The target is alkylmercury lyase from Dermacoccaceae, possibly a single domain of it.

Target sequence: MKCVLAVVPGCPHVGLAEKRFRSALEHAVAAAVDVEVIVIGDDAAAAERGFVGSPTFFIDGRDLFPAPGAVSAVACRMYRLADGRAAGVPDELELLDAVRAATTR

Starting minibinder: MIEFFRMAFRQYQVVRRAFPDFPDEEIARIAADAVHARLDSMEPLSAELRRGRDELRRRVATEPHASIMARIERAVREADERERR

Structure prediction before any mutation:
């Protein structure tokens, strides 16, 4: 299992995103799982990875929050929260749910 | 300033695609807030990026965010047209 947190240079959310990703993995998976943090610095790298904005969470190369029709971008990503607000990082429970869905398949 | 304008315009496009149901003023505000937060996290900035960030911060205090983004979009499109050849 390969867990990757992808961000842009200057992502203001990288610390919180990494903390939440590691926490979700610890809760969902019995084994220790490392998180690799990578920086996406140009359009070609974003396109190659299917990176639609920062932060994006990958498990085995799959975006935990698929966005059909989204365009790859070296930019901040906005997540729609359950209450309709926009946020720079998914809620802890949403990320845990996404990790569970990815790790039980 | 074109580097800054391209960053801001790209951010606006990303927010618009994610929230097409939001009013344009709110889309533009979210984009401006994201650009400010990102650039504040990137310090030290190039002179170009610092000037753009400071100017955007000044303008959003007195002008609609959507108006500012429309001017940025036009500047980027015009620059891209010039550079096409």
């Amino acid at each position: 299992m390969k867990c990757v947190l992808a961000v842009v240079p200057g992502c203001p959310h990288v610390g919180l995103a990494e903390k939440r990703f590691r926490s979700a993995l610890e809760h969902a998976v019995a084994a220790a799982v490392d998180v690799e943090v990578i920086v996406i610095g140009d359009d070609a790298a974003a396109a190659e990875r299917g990176f639609v904005g920062s932060p994006t969470f990958f498990i085995d190369g799959r975006d935990l929050f698929p966005a059909p029709g989204a365009v790859s971008a070296v930019a901040c990503r906005m997540y729609r929260l359950a209450d309709g607000r926009a946020a720079g990082v998914p809620d802890e429970l949403e990320l845990l749910d996404a990790v569970r869905a990815a790790t039980t398949r | 300033m074109i580097e800054f304008f391209r960053m801001a315009f790209r951010q606006y496009q990303v927010v618009r695609r994610a929230f097409p149901d939001f009013p344009d003023e709110e889309i533009a505000r979210i984009a401006a807030d994201a650009v400010h937060a990102r650039l504040d996290s990137m310090e030290p900035l190039s002179a170009e990026l610092r000037r753009g960030r400071d100017e955007l911060r000044r303008r959003v205090a007195t002008e609609p965010h959507a108006s500012i983004m429309a001017r940025i979009e036009r500047a980027v499109r015009e620059a891209d047209e010039r550079e096409r050849r």

All structures and effects on binding described here are computed, and none has been tested by experiment.

Round 1. What does Q11F/D21I/A37F/R38V do to the starting binder, the first parent?

Prediction: The set is computed to be strongly unfavorable, leaving no reliable complex. In the parent, Q11 (helix 1) and R38 (helix 2) hydrogen-bond to the backbone of target C76 and P9, respectively. Loop residue D21 forms a salt bridge with target R80, and A37 rests on target P12. Hydrophobic replacements cannot supply those polar bonds, a likely cause. The parent stays.

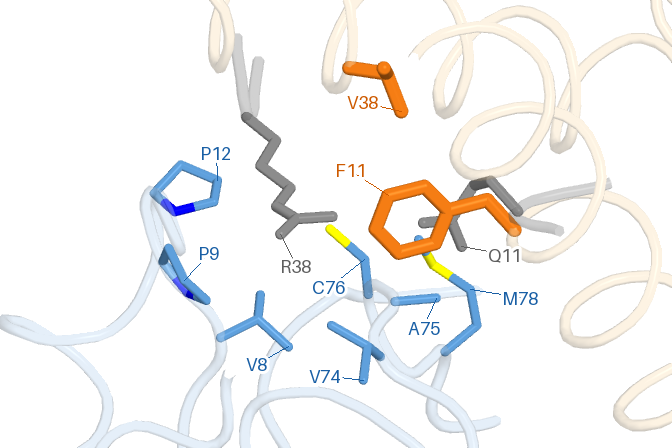
R38V and Q11F, overlaid on the parent's pose near target P9 and C76, with old side chains gray, new ones orange and target residues blue. These views use one predicted model apiece and draw its polar contacts as dashes; the text goes by what most predictions agree on, which may be fewer bonds.

Round 2. How does Q11D/A18L/A34T/M42F fare?

Prediction: It is predicted to be very harmful, and no dependable pose emerges. The parent's Q11 and A34 both meet target C76, while A18 grazes target M78 and R80, and loop residue M42 touches target G10. Aspartate lacks glutamine's hydrogen-bond donor, and branched threonine may crowd C76.

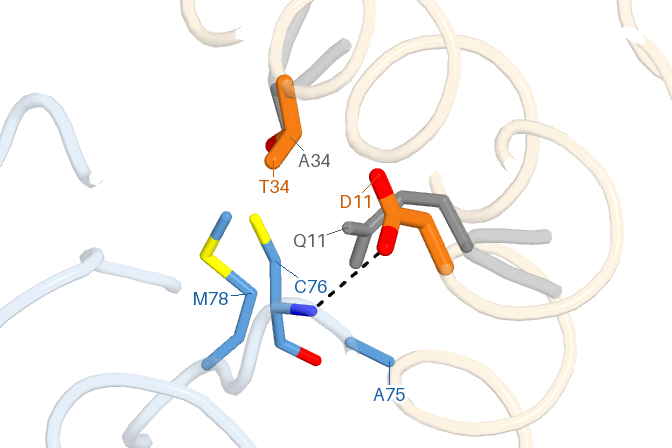
Q11D and A34T beside target A75, C76 and M78.

Round 3. What follows from F19W/A34M/A37L/R38L?

Prediction: These edits are computed to be highly unfavorable, with the binder's placement uncertain. In the parent, loop residue F19 lies against target M78, R80 and A86. Positions 19, 34 and 37 all grow and may no longer fit, while leucine at 38 has no side-chain donor for target P9.

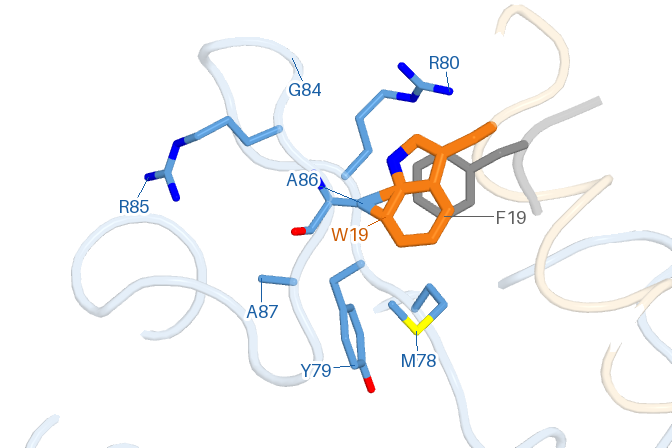
F19W among target M78, R80 and A86.

Round 4. What is the effect of R10A/Q11R/I30V/R38Y?

Prediction: The combination is predicted to be very harmful and yields no trustworthy complex. Alanine cannot keep the salt bridge from binder R10, in helix 1, to target D43. The parent's contacts from Q11 to target C76, I30 to M78 and R38 to V8 and G10 are also at stake, so no single edit can be blamed.

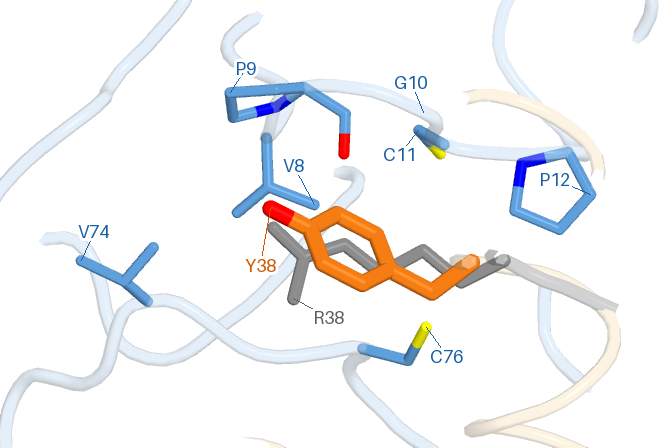
R38Y, overlaid on the parent's pose near target V8, P9 and G10.

Round 5. Where does Q11M/R17Q/F19Y/D21L lead?

Prediction: To a design computed to be far less favorable, without a settled pose. Methionine and leucine lack the polar groups that binder Q11 and D21 offer target C76 and R80, which may matter most. The other edits shorten R17, which touches target V71, and add a hydroxyl to F19.

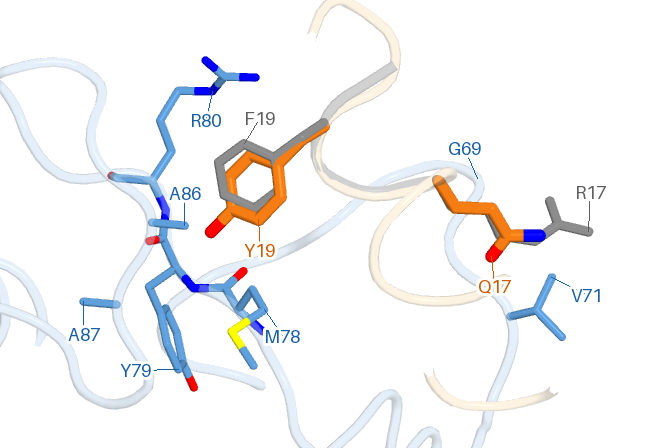
F19Y and R17Q, overlaid on the parent's pose near target V71, M78 and R80.

Round 6. How does the binder respond to R10E/V15L/A37V/M42T?

Prediction: The change is predicted to be severely harmful, and the docking becomes unreliable. Glutamate replaces the binder arginine that pairs with target D43, plausibly turning attraction into repulsion. The remaining edits alter nonpolar contacts from V15, A37 and M42 to target M78, P12 and G10, respectively.

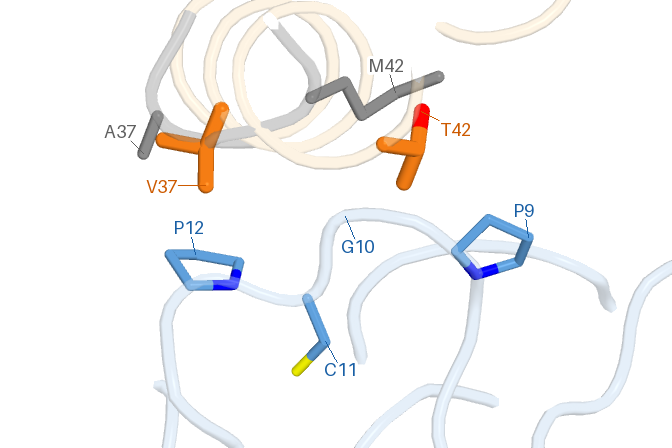
A37V and M42T, overlaid on the parent's pose beside target G10 and P12.

Round 7. What comes of V14W/A18D/A37W/S41H?

Prediction: The set is computed to be strongly unfavorable, with no credible pose. The parent's V14 skims target A73, A75 and C76, and its A37 and S41 lie against target P12. Large rings may not fit these spaces, and aspartate at 18 brings a charge near the nonpolar target M78.

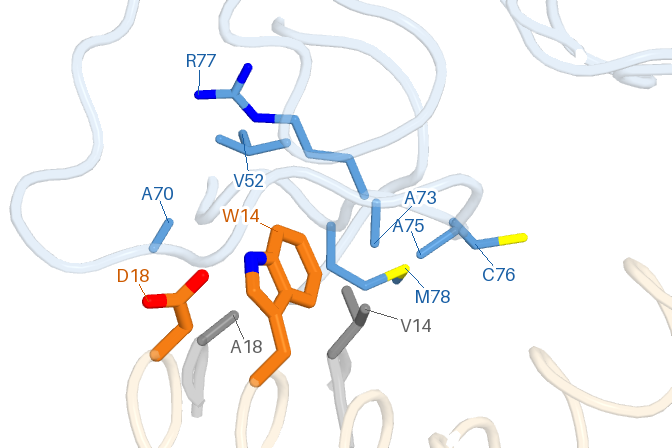
V14W and A18D near target A73, C76 and M78.

Round 8. What happens with Q11L/F22Y/S41T/M42Q?

Prediction: Together they are predicted to be very harmful, leaving the complex poorly defined. Leucine cannot reproduce the side-chain hydrogen bonding available to binder Q11 at target C76, a possible explanation. Binder F22 only brushes target R80 and G84 in the parent, while S41 and M42 touch target G10.

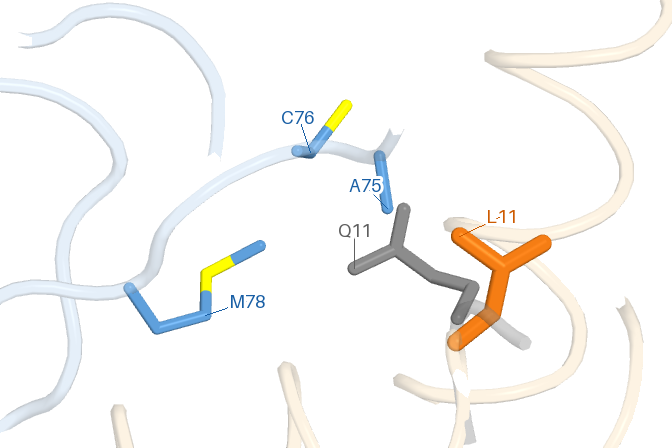
Q11L, overlaid on the parent's pose beside target C76.

Round 9. How does Q11L/V15I/F19I/R38L compare with the parent?

Prediction: It is computed to be much less favorable and cannot be placed with confidence. The leucines remove the polar side chains facing the backbone of target C76 and P9. The isoleucines reshape the binder's surface at target M78, so both bonding and fit may suffer.

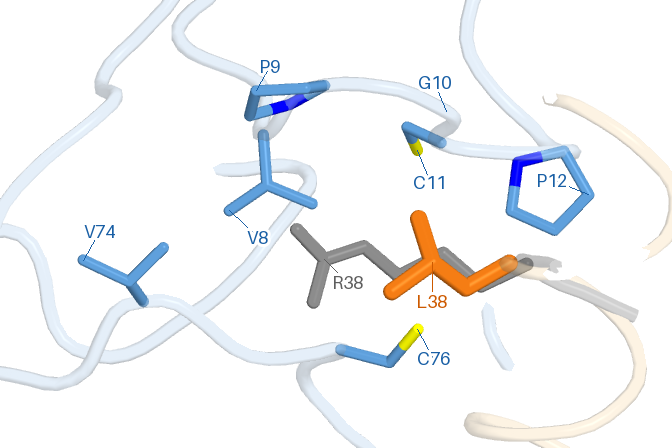
R38L, overlaid on the parent's pose near target V8, P9 and C76.

Round 10. What does E3N/R17H/R38W/A47P bring?

Prediction: This set is predicted to be helpful and becomes the parent. Binder W38 keeps arginine's hydrogen bond to the backbone of target P9 and its contacts with V8, G10 and C76, and adds V74 and A75. Tryptophan likely suits this patch by pairing a broad nonpolar face with an NH donor.

Binder H17 leaves target V71 for G69 and A70, hydrogen-bonding to the A70 backbone. Binder S41 trades its packing against target G10 for a hydrogen bond to that residue's backbone, while A37 loosens from target P12. Binder N3 and P47 make no lasting target contact. The edits at 17 and 38 are the likeliest contributors, though neither is isolated.

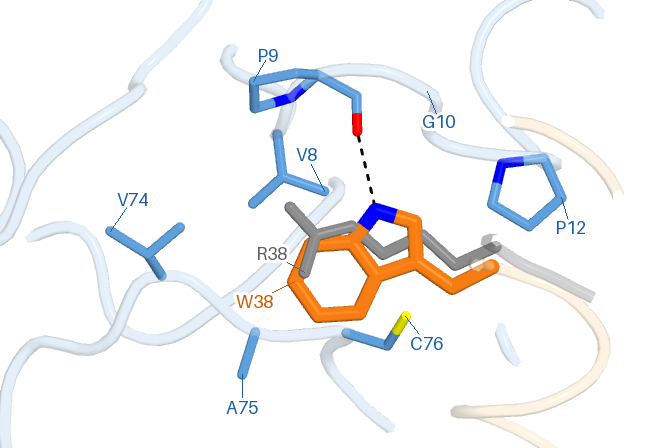
R38W among target V8, P9, G10, V74, A75 and C76.

Round 11. What does F19D/D21E/F22W/A34W do to this parent?

Prediction: It is computed to be highly unfavorable, and no reliable pose remains. Aspartate replaces the binder ring that covers target M78, R80 and A86, and tryptophan may overfill alanine's place against target C76. The edits at 21 and 22 also enlarge side chains beside target R80.

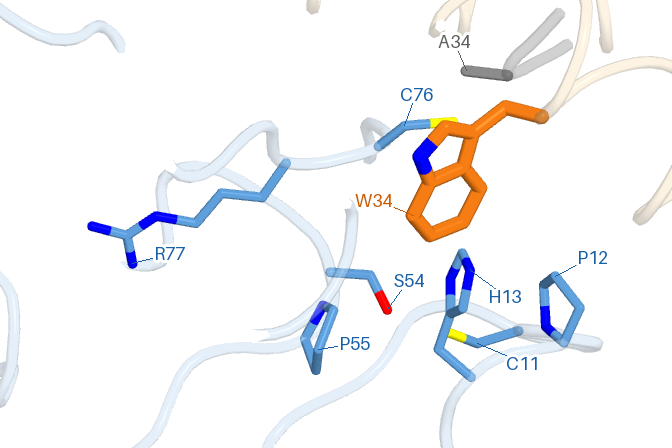
A34W near target P12, C76 and R77.

Round 12. What results from R10Y/F22I/A37S/S41R?

Prediction: The edits are predicted to be very harmful. Binder Y10 still touches target A73, but its link to D43 drops from a salt bridge to a hydrogen bond. Binder R41 loses serine's bond to target G10, I22 falls out of contact, and S37 just brushes target P12. Binder F19 and A34 also release target M78 and C76. New contacts from binder I2 to target V74 and H17 to P68 apparently cannot compensate.

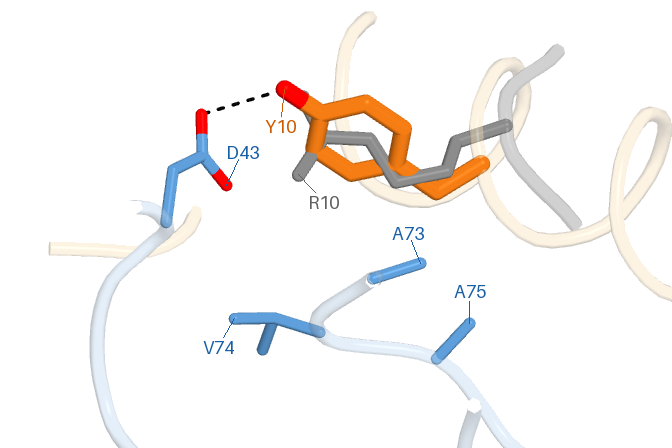
R10Y beside target D43 and A73.

Round 13. How does R10H/A18E/F22Q/I30V turn out?

Prediction: The design is computed to be far less favorable, with no convincing pose. Histidine is shorter than arginine and mostly neutral, so it probably cannot sustain the salt bridge to target D43. Binder positions 18 and 22 also turn polar near target R80, and I30 shrinks beside target M78 and A86.

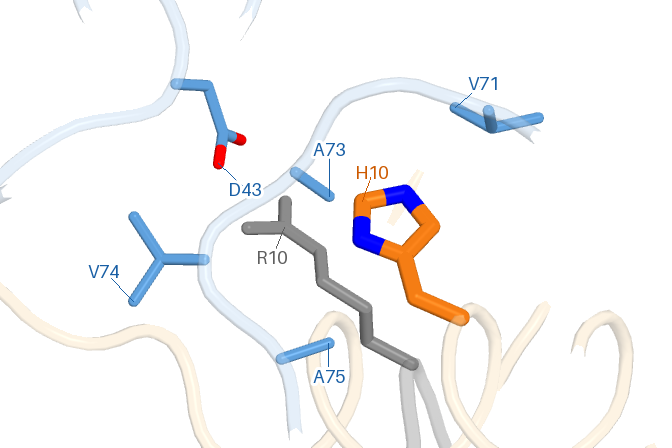
R10H near target D43 and A73.

Round 14. What is the outcome of A18F/D21N/F22L/A34Q?

Prediction: The set is predicted to be harmful. Binder F18 gains contact with target M78, Y79, R80 and A86, and its backbone hydrogen-bonds to R80. However, neutral N21 loses the R80 salt bridge, L22 disengages, and Q34 leaves target C76, merely grazing M78. Binder H17 also lets go of target G69 and A70. These losses seem to outweigh the added packing, including that from binder I2 and V15.

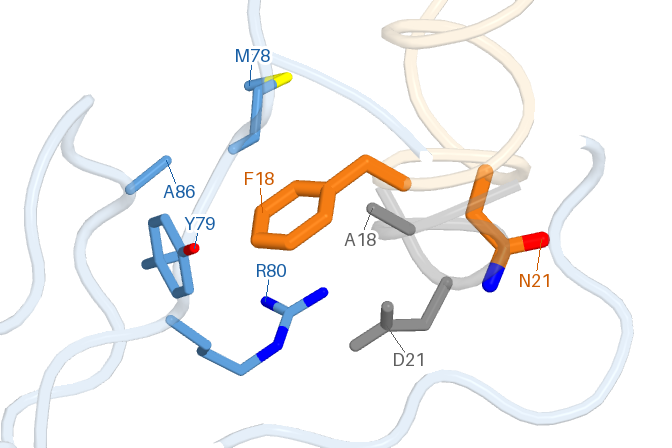
A18F and D21N beside target M78, Y79, R80 and A86.

Round 15. What is the effect of I30V/V35L/E43R/A75K?

Prediction: Computed to be favorable, these edits are carried forward into a new parent. Binder V30, in helix 2, keeps isoleucine's contacts with target M78 and A86, and W38 now reaches target P12 as well. Binder L35, R43 and K75 have no persistent target contact, so the contacts explain little of the gain. I30V also appears in the unfavorable rounds 4 and 13, showing how a set can obscure the effect of one edit.

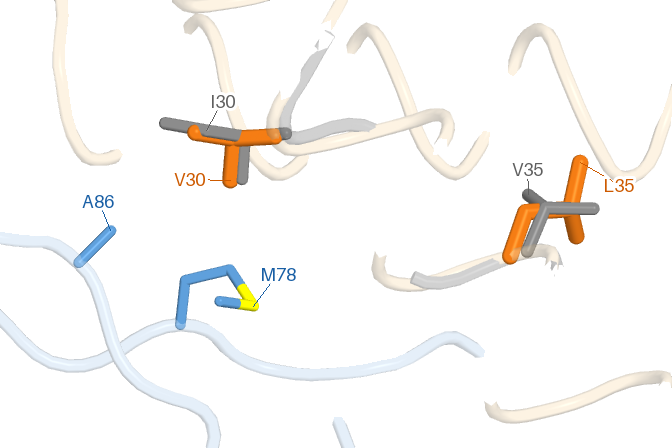
I30V and V35L, shown with target M78 and A86.

Round 16. How does D21A/F22Q/A37R/S41E fare?

Prediction: It is predicted to be strongly harmful. Binder A21 and Q22 both lose touch with target R80. Binder E41 stays against target P12 but lacks serine's hydroxyl and its bond to G10, while R37 makes only glancing contacts. Binder R10 also loses its salt bridge to target D43, and V30 parts from target A86. Losing both charge pairs probably contributes.

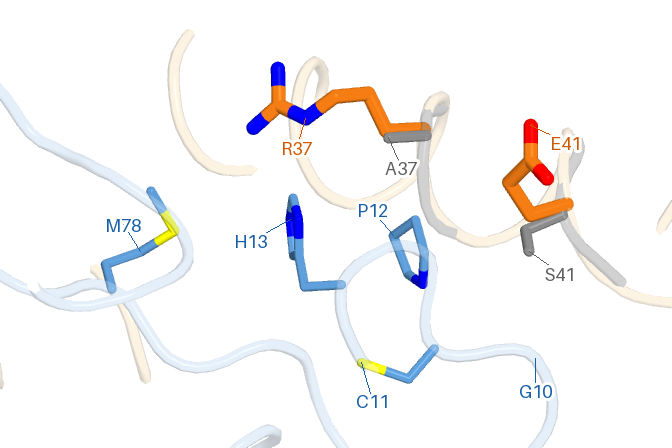
S41E and A37R near target G10, P12 and H13.

Round 17. What follows from H17F/D21E/F22Y/M42I?

Prediction: The set is predicted to be harmless, roughly matching the parent, which stays. Binder F17 still lies against target G69 and A70 but loses histidine's hydrogen bond. Binder E21 preserves the salt bridge to target R80, and I42 remains peripheral. New hydrogen bonds, from binder Y22 to the backbone of target G84 and from the backbone of binder A18 to R80, may offset the loss.

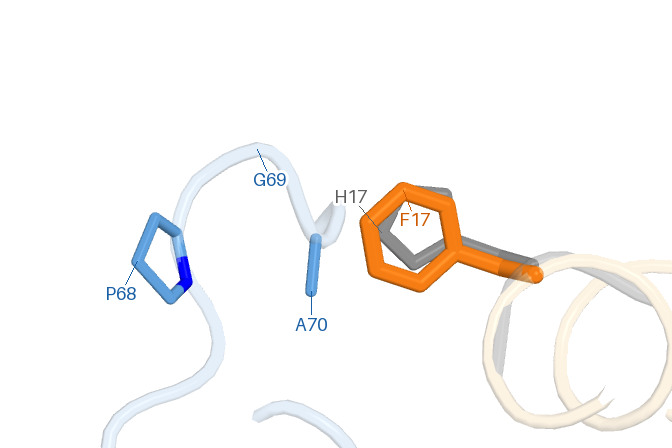
H17F beside target P68, G69 and A70.

Round 18. Where does H17Y/F22I/W38V/S41H lead?

Prediction: The result is computed to be strongly unfavorable. Binder V38 retains only target V8 and C76, losing tryptophan's wider coverage and its bond to P9, probably a major cost. Binder H41 touches target G10 without a hydrogen bond, I22 disengages, and the links from binder D21 to target R80 and V30 to A86 disappear. Binder Y17 spreads over target A67 to A70 and bonds to the P68 backbone, apparently too little to compensate.

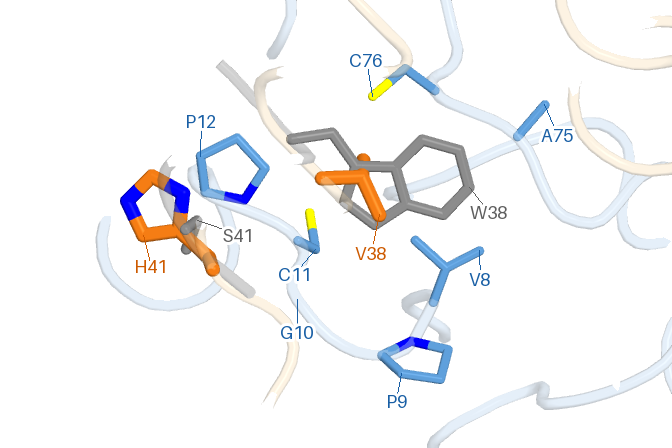
W38V and S41H near target V8, P9, G10 and C76.

Round 19. What comes of A18M/F19Y/D21E/M42L?

Prediction: These edits are predicted to be very harmful, although the contacts do not explain why. Binder Y19 keeps phenylalanine's partners, E21 keeps the salt bridge to target R80, L42 settles against target P9, and M18 makes only light contacts. The one clear loss is between binder V30 and target A86.

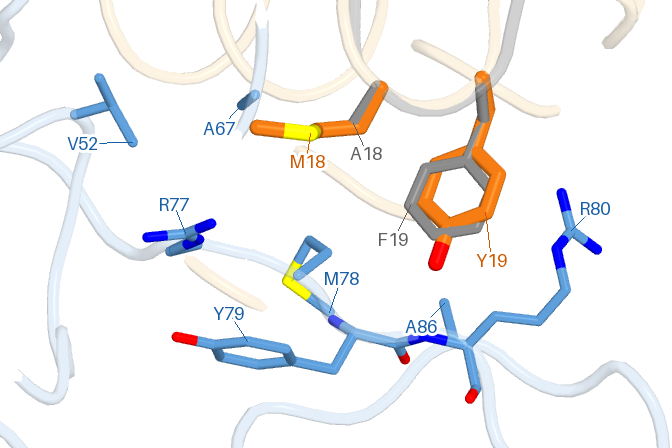
F19Y and A18M near target V52, M78, R80 and A86.

The best design comes from round 15 and carries E3N/R17H/I30V/V35L/R38W/E43R/A47P/A75K. It is computed to be far more favorable than the start, with a confidently modeled interface.

Final sequence: MINFFRMAFRQYQVVRHAFPDFPDEEIARVAADALHAWLDSMRPLSPELRRGRDELRRRVATEPHASIMARIERKVREADERERR

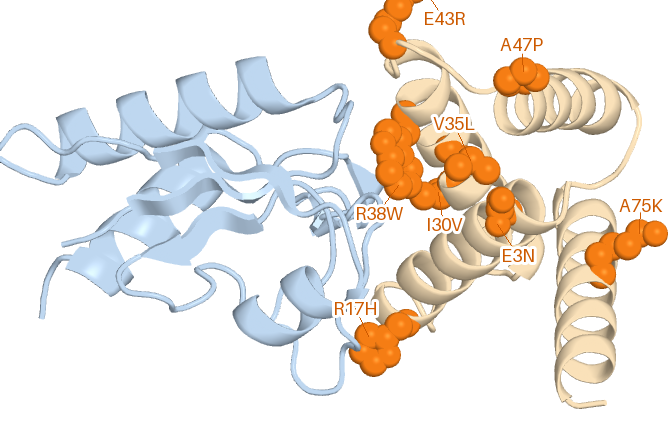
The final complex, with the target pale blue, the binder pale orange and side chains that differ from the start as orange spheres.

Because edits always come in sets, the preferences at single positions are inferences. The predictions favor tryptophan at binder position 38, covering target V8, G10, P12 and V74 to C76 while hydrogen-bonding to P9. They also favor polar side chains that bond to the target's backbone: glutamine at 11 for C76, serine at 41 for G10 and histidine at 17 for A70, though phenylalanine at 17 is tolerated in one set.

Target D43 calls for arginine at binder position 10, and target R80 for an acid at 21, where aspartate and glutamate both form the salt bridge. Phenylalanine at 19 and valine at 30 cover target M78 and A86, and a small alanine at 34 fits against target C76.

The predictions argue against removing either charge pair, replacing Q11 or S41, putting an aliphatic side chain at 38, or adding bulk at 18, 34 or 37. On this target, extra packing is not expected to make up for losing the established polar contacts.